# Designing a minibinder for a snake factor H-like protein

A tryptophan sits on a loop of our target, complement factor H-like isoform X1 from Colubroidea, in a site it shares with tyrosines and charged residues.

Target sequence: MSSLPRTMNDETQLLFLLSEKCDTSLRIHNGHFASTYQDMYIEGNDITFVCDQGYSPANQQSTSTCTKNGWSPAPSCILTERGCDYIRIENGRMAKPYELYRPFPISEGQSIYFSCNHGFLPTNKEMWQAATCIKSHYVPELKCFKKCDTSLRIHNGHFASTYQDMYIEGNDITFVCDQGYSPANQQSTSTCTKNGWSPAPSCILTANQQAKRRKG

Starting minibinder, 66 residues: MTPSHEREARIVLREMLAPDDDDYEYFSSLLRFLHKHFPEGVREVLEEMAPRLSRRNARNPRRALR

The two are predicted to dock like this:
Amino acid sequence: MSSLPRTMNDETQLLFLLSEKCDTSLRIHNGHFASTYQDMYIEGNDITFVCDQGYSPANQQSTSTCTKNGWSPAPSCILTERGCDYIRIENGRMAKPYELYRPFPISEGQSIYFSCNHGFLPTNKEMWQAATCIKSHYVPELKCFKKCDTSLRIHNGHFASTYQDMYIEGNDITFVCDQGYSPANQQSTSTCTKNGWSPAPSCILTANQQAKRRKG
Amino acid sequence: MTPSHEREARIVLREMLAPDDDDYEYFSSLLRFLHKHFPEGVREVLEEMAPRLSRRNARNPRRALR
Repeated sequence: MSSLPRTMNDETQLLFLLSEKCDTSLRIHNGHFASTYQDMYIEGNDITFVCDQGYSPANQQSTSTCTKNGWSPAPSCILTERGCDYIRIENGRMAKPYELYRPFPISEGQSIYFSCNHGFLPTNKEMWQAATCIKSHYVPELKCFKKCDTSLRIHNGHFASTYQDMYIEGNDITFVCDQGYSPANQQSTSTCTKNGWSPAPSCILTANQQAKRRKG
Repeated sequence: MTPSHEREARIVLREMLAPDDDDYEYFSSLLRFLHKHFPEGVREVLEEMAPRLSRRNARNPRRALR
């Protein structure tokens, strides 16, 4: 009220001062207010807006706060620059809301969450991972890696590792053969690949043991 | 968690809570992951959404007892 000039003495000035609510019917170019949960928004209340496909919030914030001067920041949607397109993830999917109605491309600096189908994991080896749009590329890449089975039975041997970590493509594991047996390729390490462990963990009779059995 | 990851976590959680989603295992896996890495944000979103969840539970009291 301290900002009112002395020349403002009619009911119009009083009604203006009593107008502390913000307009939820305001048209947002290339966007709209999200579902409103309140009948009236007054000073201090927040509202969320959604930009049309191909547009992004001007300040990378999709919320505005009601003030005496209206919504602040003003709800504004601009063309997405340096954006990242929707990408179909092999053996995975983006979080459900992105598949239903999320506008793409997303803006530089924005992030998404994705998960991998059963049998696959992202690089953090958890059910979910976040990726950020940087220079039109997702970082980390939206990839799901095959898990390799550590409960696999090895005839005349067993996996040496006592750790219960998840193994994905590129991870190595060591196995140990029973006495009298040796790794088939003289290599006791296998690498997880899209096709499972490679070389497959395999233990065969040691060359001397083969010779002894044949002579015996 | 980066600020961008935290901002997106709040958005995704709100959007998955807003619809009455029957895919319990999918939602639970996201909630467990976010609670592990960003517990304060999860609490804030759940507190923000609580009036809607309470009204929904009041309409179906057996759901509230699970």

All structures here are computed, and every outcome is a prediction from a modeled interface, not a measurement.

Binder helix 1 lies against target Y98, S111 and Y113, while helix 2 meets K96, E126 and that tryptophan, W128. Each step mutates the baseline, meaning the best binder so far.

## 1. H5P and R52S

The variant ranks far lower, and the model cannot place it reliably. In the baseline, H5 in helix 1 touches target A130 and hydrogen-bonds to T132 and, through its backbone, Y113. R52 in helix 3 touches target Y37. Proline may disturb helix 1, but the mutations are not separated.

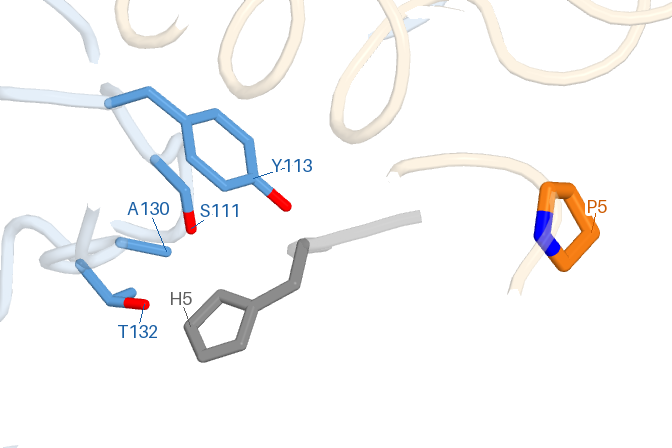
H5P overlaid on the earlier pose near target Y113, A130 and T132, with the old side chain gray, the new one orange and target residues blue. The close-ups each come from a single predicted structure, whose polar contacts are dashed; some don't hold up in repeat predictions, and the text doesn't count them.

## 2. H5Q, Y26R and H35Q

This design ranks higher and becomes the baseline. Q5 loses the bond to target T132. In helix 2, R26 still rests on target W128 but trades the K96 backbone bond for bonds to S115 and the R93 and M94 backbone, which may offset repulsion from R93. Position 35, also in helix 2, has no lasting contact before or after. No single mutation can be credited.

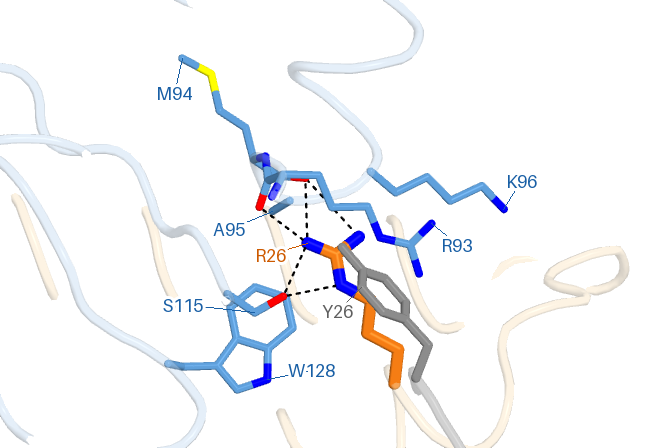
Y26R among target R93, M94, K96, S115 and W128.

## 3. S4T and E48R

By the model, binding is less likely. S4 in helix 1 hydrogen-bonds to target G109 and S111, whereas T4 leans on Q110, and the binder shifts. E48R, in helix 3, removes a negative charge near target D46, but any benefit appears outweighed.

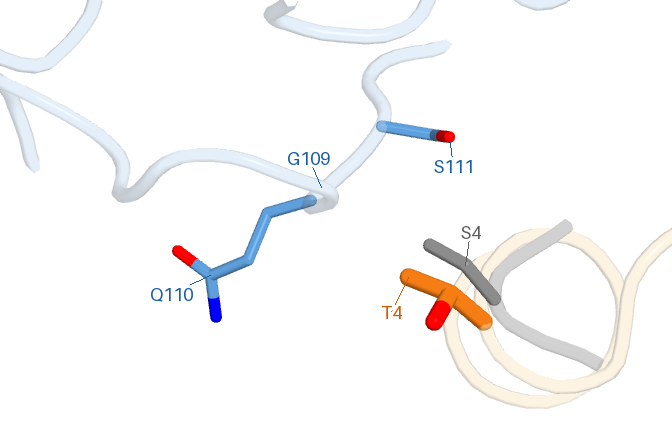
S4T beside target G109, Q110 and S111.

## 4. Q5H and R26H

The pair ranks higher and is carried forward. In a shifted pose, H5 regains its bond to target T132. H26 lies against target R93, A95, K96 and W128 and bonds to the K96 backbone. Both the restored bonds and reduced repulsion from R93 plausibly help.

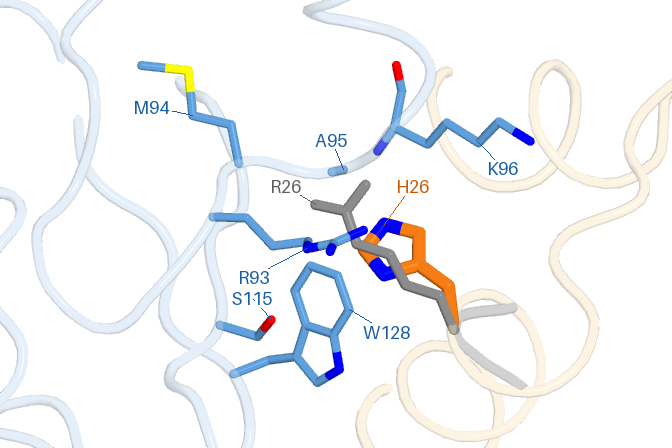
R26H near target R93, A95, K96 and W128, with the old binder overlaid on the new pose.

## 5. H26Y and P61V

The result ranks higher, so both mutations join the baseline. Y26 keeps histidine's contacts with target A95, K96 and W128, including the backbone bond, but leaves R93. Binder D23 gains a salt bridge to K96, while binder E15 loses one to target R102. Position 61, in helix 4, makes no steady contact, so any contribution from it is unexplained.

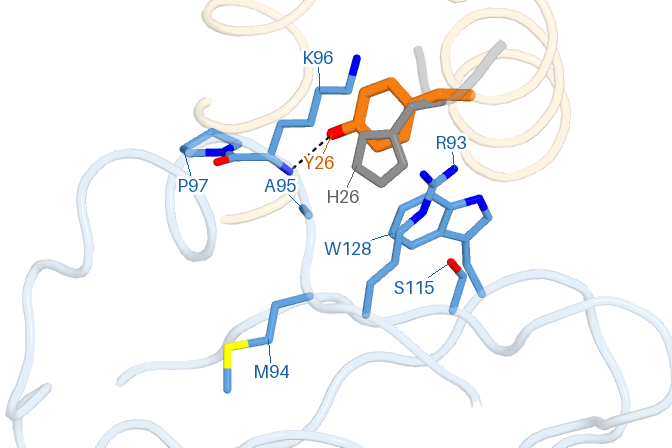
H26Y beside target A95, K96 and W128.

## 6. E8R, F33P and H37N

Predicted binding becomes far less likely, with no dependable pose. Baseline E8, in helix 1, hydrogen-bonds to target Y98 and touches S111 and Y113. In helix 2, F33 fits against target Y113, E126 and W128, and H37 bonds to E126. Charge reversal, a helix-breaking proline and a shorter polar side chain could each do harm.

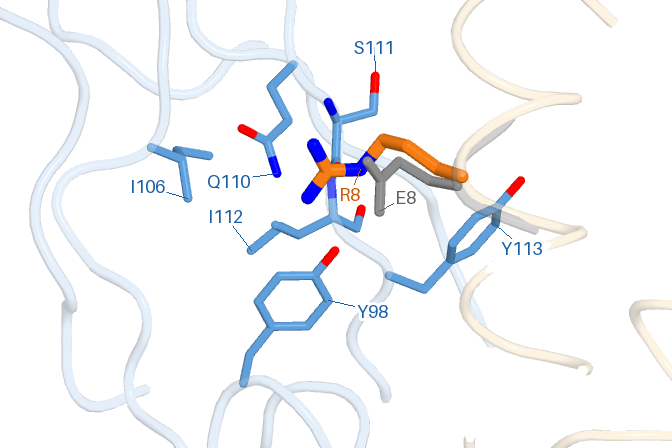
E8R overlaid on the earlier pose near target Y98, S111 and Y113.

## 7. E8L and Y26E

This pair ranks far lower. L8 still packs but cannot hydrogen-bond to target Y98, and binder H5 and A9 lose their contacts with target Y113. E26 keeps the target K96 backbone bond and W128 contact and adds a salt bridge to R93, yet stops packing against A95 and K96. A new salt bridge does not guarantee a better design.

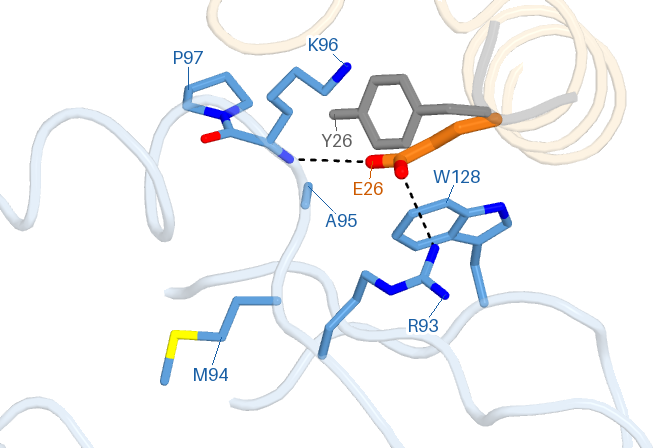
Y26E near target R93, A95, K96 and W128.

## 8. P3A, Y26H and V61I

The ranking is about level, and the baseline stays. Neither position 3, in helix 1, nor position 61 engages the target. H26 preserves the K96 backbone bond and packing against target K96 and W128, suggesting that histidine can stand in for tyrosine. Binder D23 loses its salt bridge as E15 regains its own.

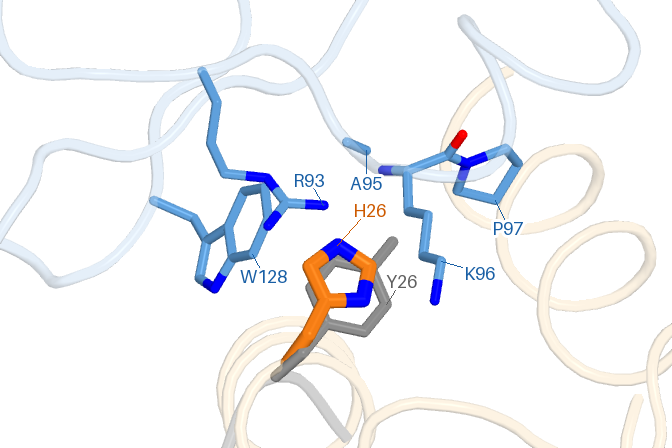
Y26H beside target K96 and W128.

## 9. S4A, F33Y and K36R

By the model, binding is about as likely, and nothing is carried forward. A4 gives up the hydrogen bond to target S111, which therefore seems dispensable. Y33 keeps phenylalanine's packing partners, and R36, in helix 2, keeps lysine's salt bridge to target E126. Both substitutions conserve the original chemistry.

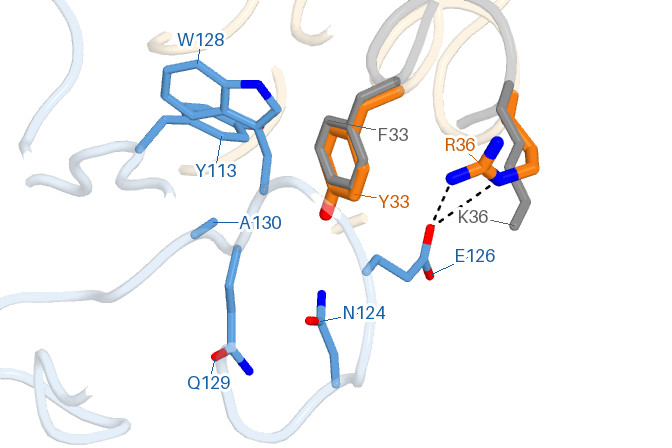
F33Y and K36R near target Y113, E126 and W128.

## 10. S4P and Y26F

The design falls far lower in the ranking, and its pose moves. P4 loses touch with target S111. F26 contacts target R93 and W128 but lacks the hydroxyl that bonds to the K96 backbone. That loss may matter, though proline could also alter the start of helix 1.

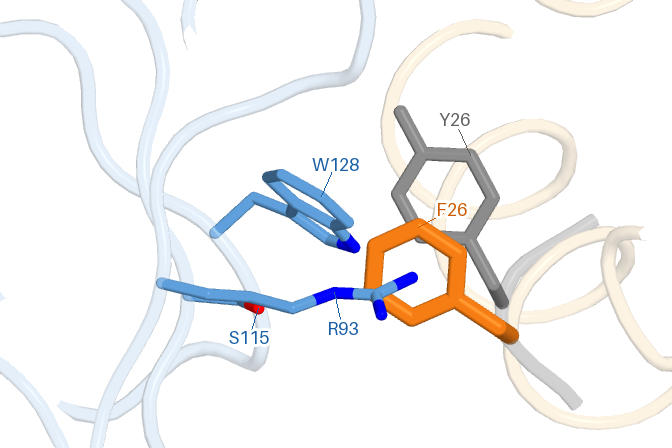
Y26F near target R93, S115 and W128, with the old binder overlaid on the new pose.

## 11. E8W, L30F and F33V

The model finds this variant far less likely to bind and gives no trustworthy placement. Bulky rings replace E8, the partner of target Y98, and L30, which meets target W128 from helix 2. Valine removes the F33 ring. Crowding and lost packing are both possible causes.

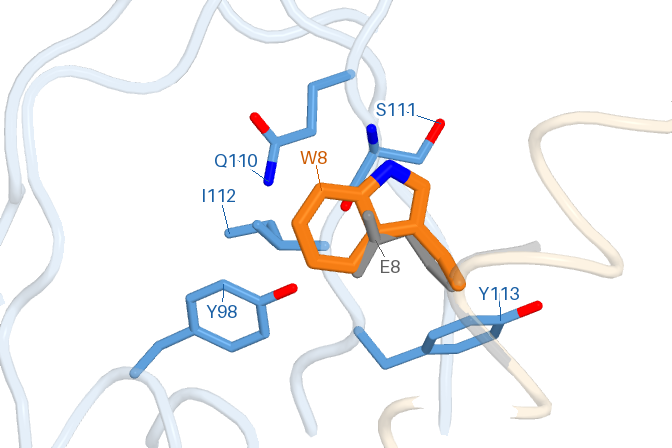
E8W overlaid on the earlier pose near target Y98, S111 and Y113.

## 12. H5Q, Y26H and N60D

Together these rank lower. Q5 loses the target T132 bond, and H26 bonds to target R93 and S115 instead of the K96 backbone. Position 60, in helix 4, has no stable contact either way. Histidine behaves differently than in step 8, so its partners appear to depend on context.

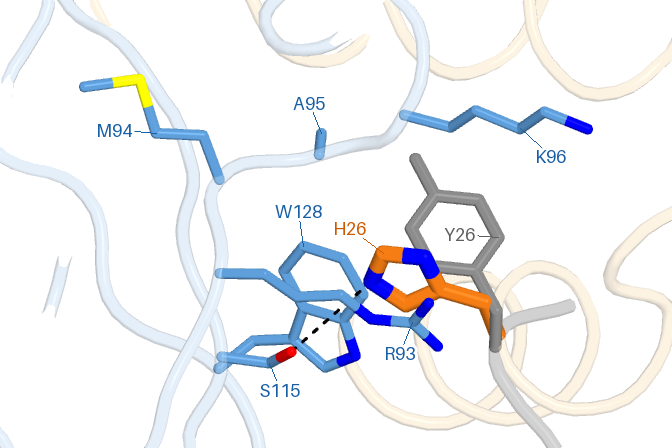
Y26H near target R93, K96, S115 and W128, with the old binder overlaid on the new pose.

## 13. Y26A and S29E

A far lower ranking follows. A26 only grazes target R93, giving up tyrosine's packing and backbone bond. S29, in helix 2, hydrogen-bonds to target W128, whereas the longer E29 lies against M127. Both mutations remove W128 contacts, a likely source of the drop.

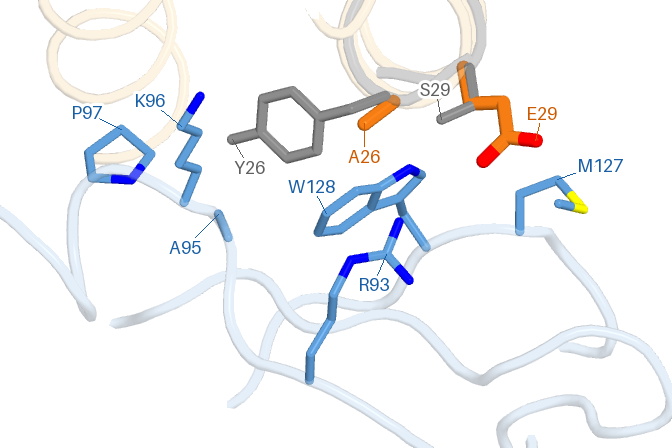
Y26A and S29E near target R93, K96, M127 and W128.

## 14. H5F, E8G and F38V

This combination ranks far lower. F5 keeps contact with target Y113 and A130 but cannot bond to T132. G8 scarcely reaches glutamate's partners, and glycine may also loosen helix 1. Binder A9 loses target Y113, while loop position 38 has no persistent contact in either design.

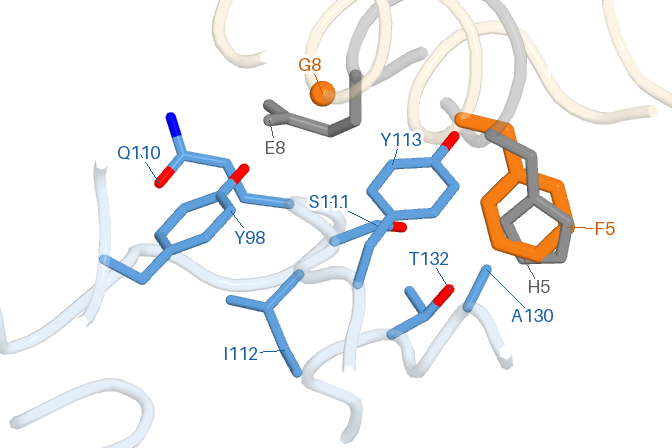
H5F and E8G near target Y98, Y113, A130 and T132.

## 15. E15D and L30P

Binding is far less likely by the model, which settles on no clear pose. In the baseline, E15 in helix 1 touches target P97, and L30 touches W128. Proline probably disrupts helix 2, although the shorter D15 may contribute.

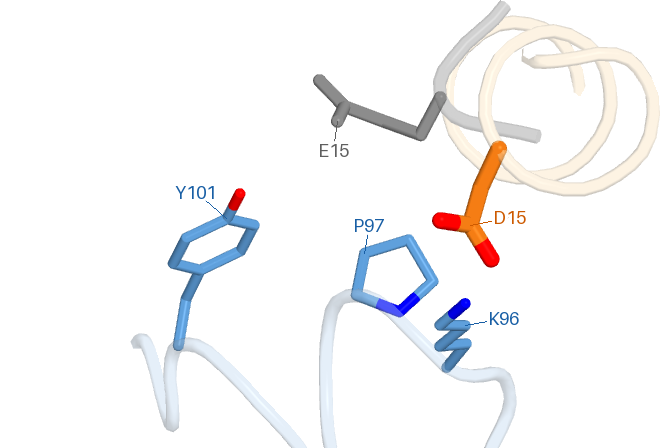
E15D overlaid near target K96, P97 and Y101.

## 16. Y26W and F33V

These mutations rank far lower and leave the placement uncertain. Both original rings rest on target W128. Tryptophan may be too large for position 26 and valine too small for position 33, but no reliable new contacts are available to check this.

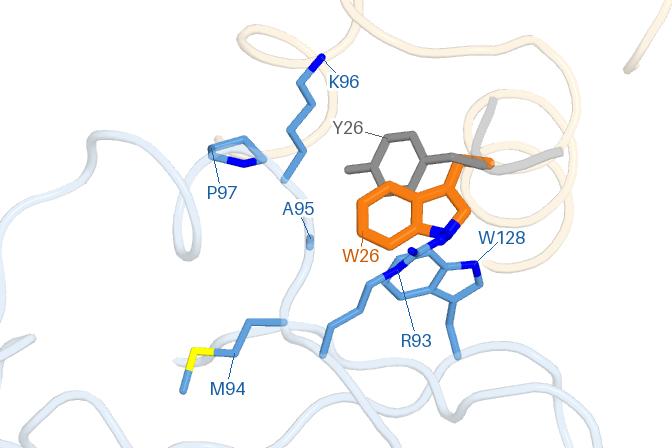
Y26W near target A95, K96 and W128.

## 17. Y26F and S29D

The variant ranks far below the baseline. F26 retains tyrosine's packing but loses the target K96 backbone bond. D29 touches target M127 instead of bonding to W128, and binder D23 loses its salt bridge. Packing alone seems unable to replace these polar contacts.

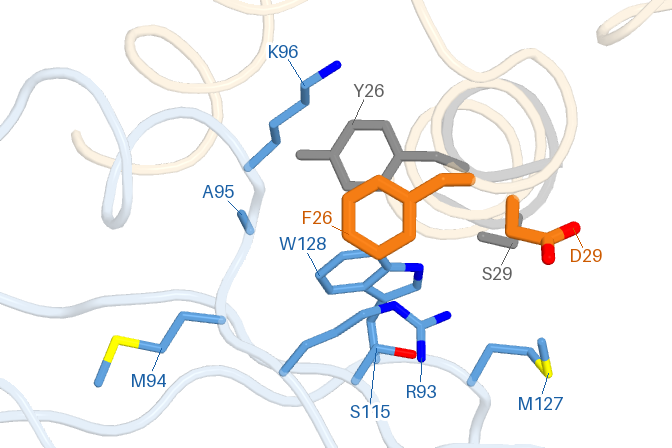
Y26F and S29D near target K96, M127 and W128.

## What this target wants from a binder

The best design comes from step 5: MTPSHEREARIVLREMLAPDDDDYEYFSSLLRFLQKHFPEGVREVLEEMAPRLSRRNARNVRRALR

It ranks far higher than the start, with a confidently predicted interface. Yet positions 5 and 26 return to their original residues, leaving only H35Q and P61V. Neither steadily touches the target, so their direct contacts do not explain the gain.

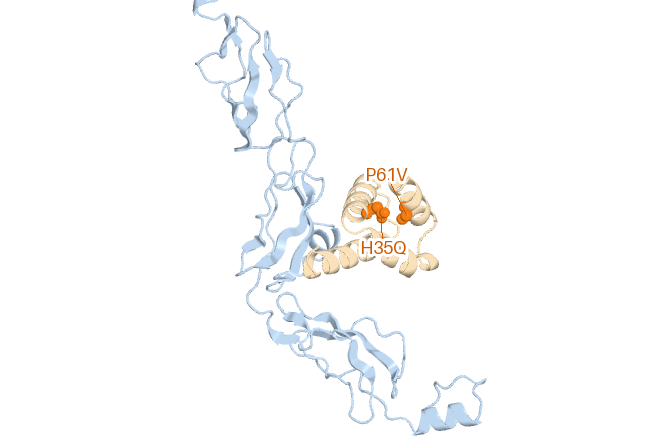
The final complex, with the target pale blue, the binder pale orange, and H35Q and P61V as orange spheres.

Because mutations come in groups, these preferences are inferences. On binder helix 1, the predictions favor histidine at 5 for target T132, glutamate at 8 for target Y98, and a small residue, serine or alanine, at 4. Acidic loop residues D21 and D23 complement target K96.

On helix 2, they favor surrounding target W128 with serine at 29, leucine at 30, and phenylalanine or tyrosine at 33. Position 26 suits a side chain that both packs and donates a hydrogen bond to the target backbone: tyrosine or histidine, with arginine tolerated in one context. A positive residue at 36 and histidine at 37 engage target E126.

The predictions disfavor combinations that put proline or glycine at helical contact positions, replace E8, place an acid at 29, remove the ring at 33, or put alanine, glutamate, phenylalanine or tryptophan at 26.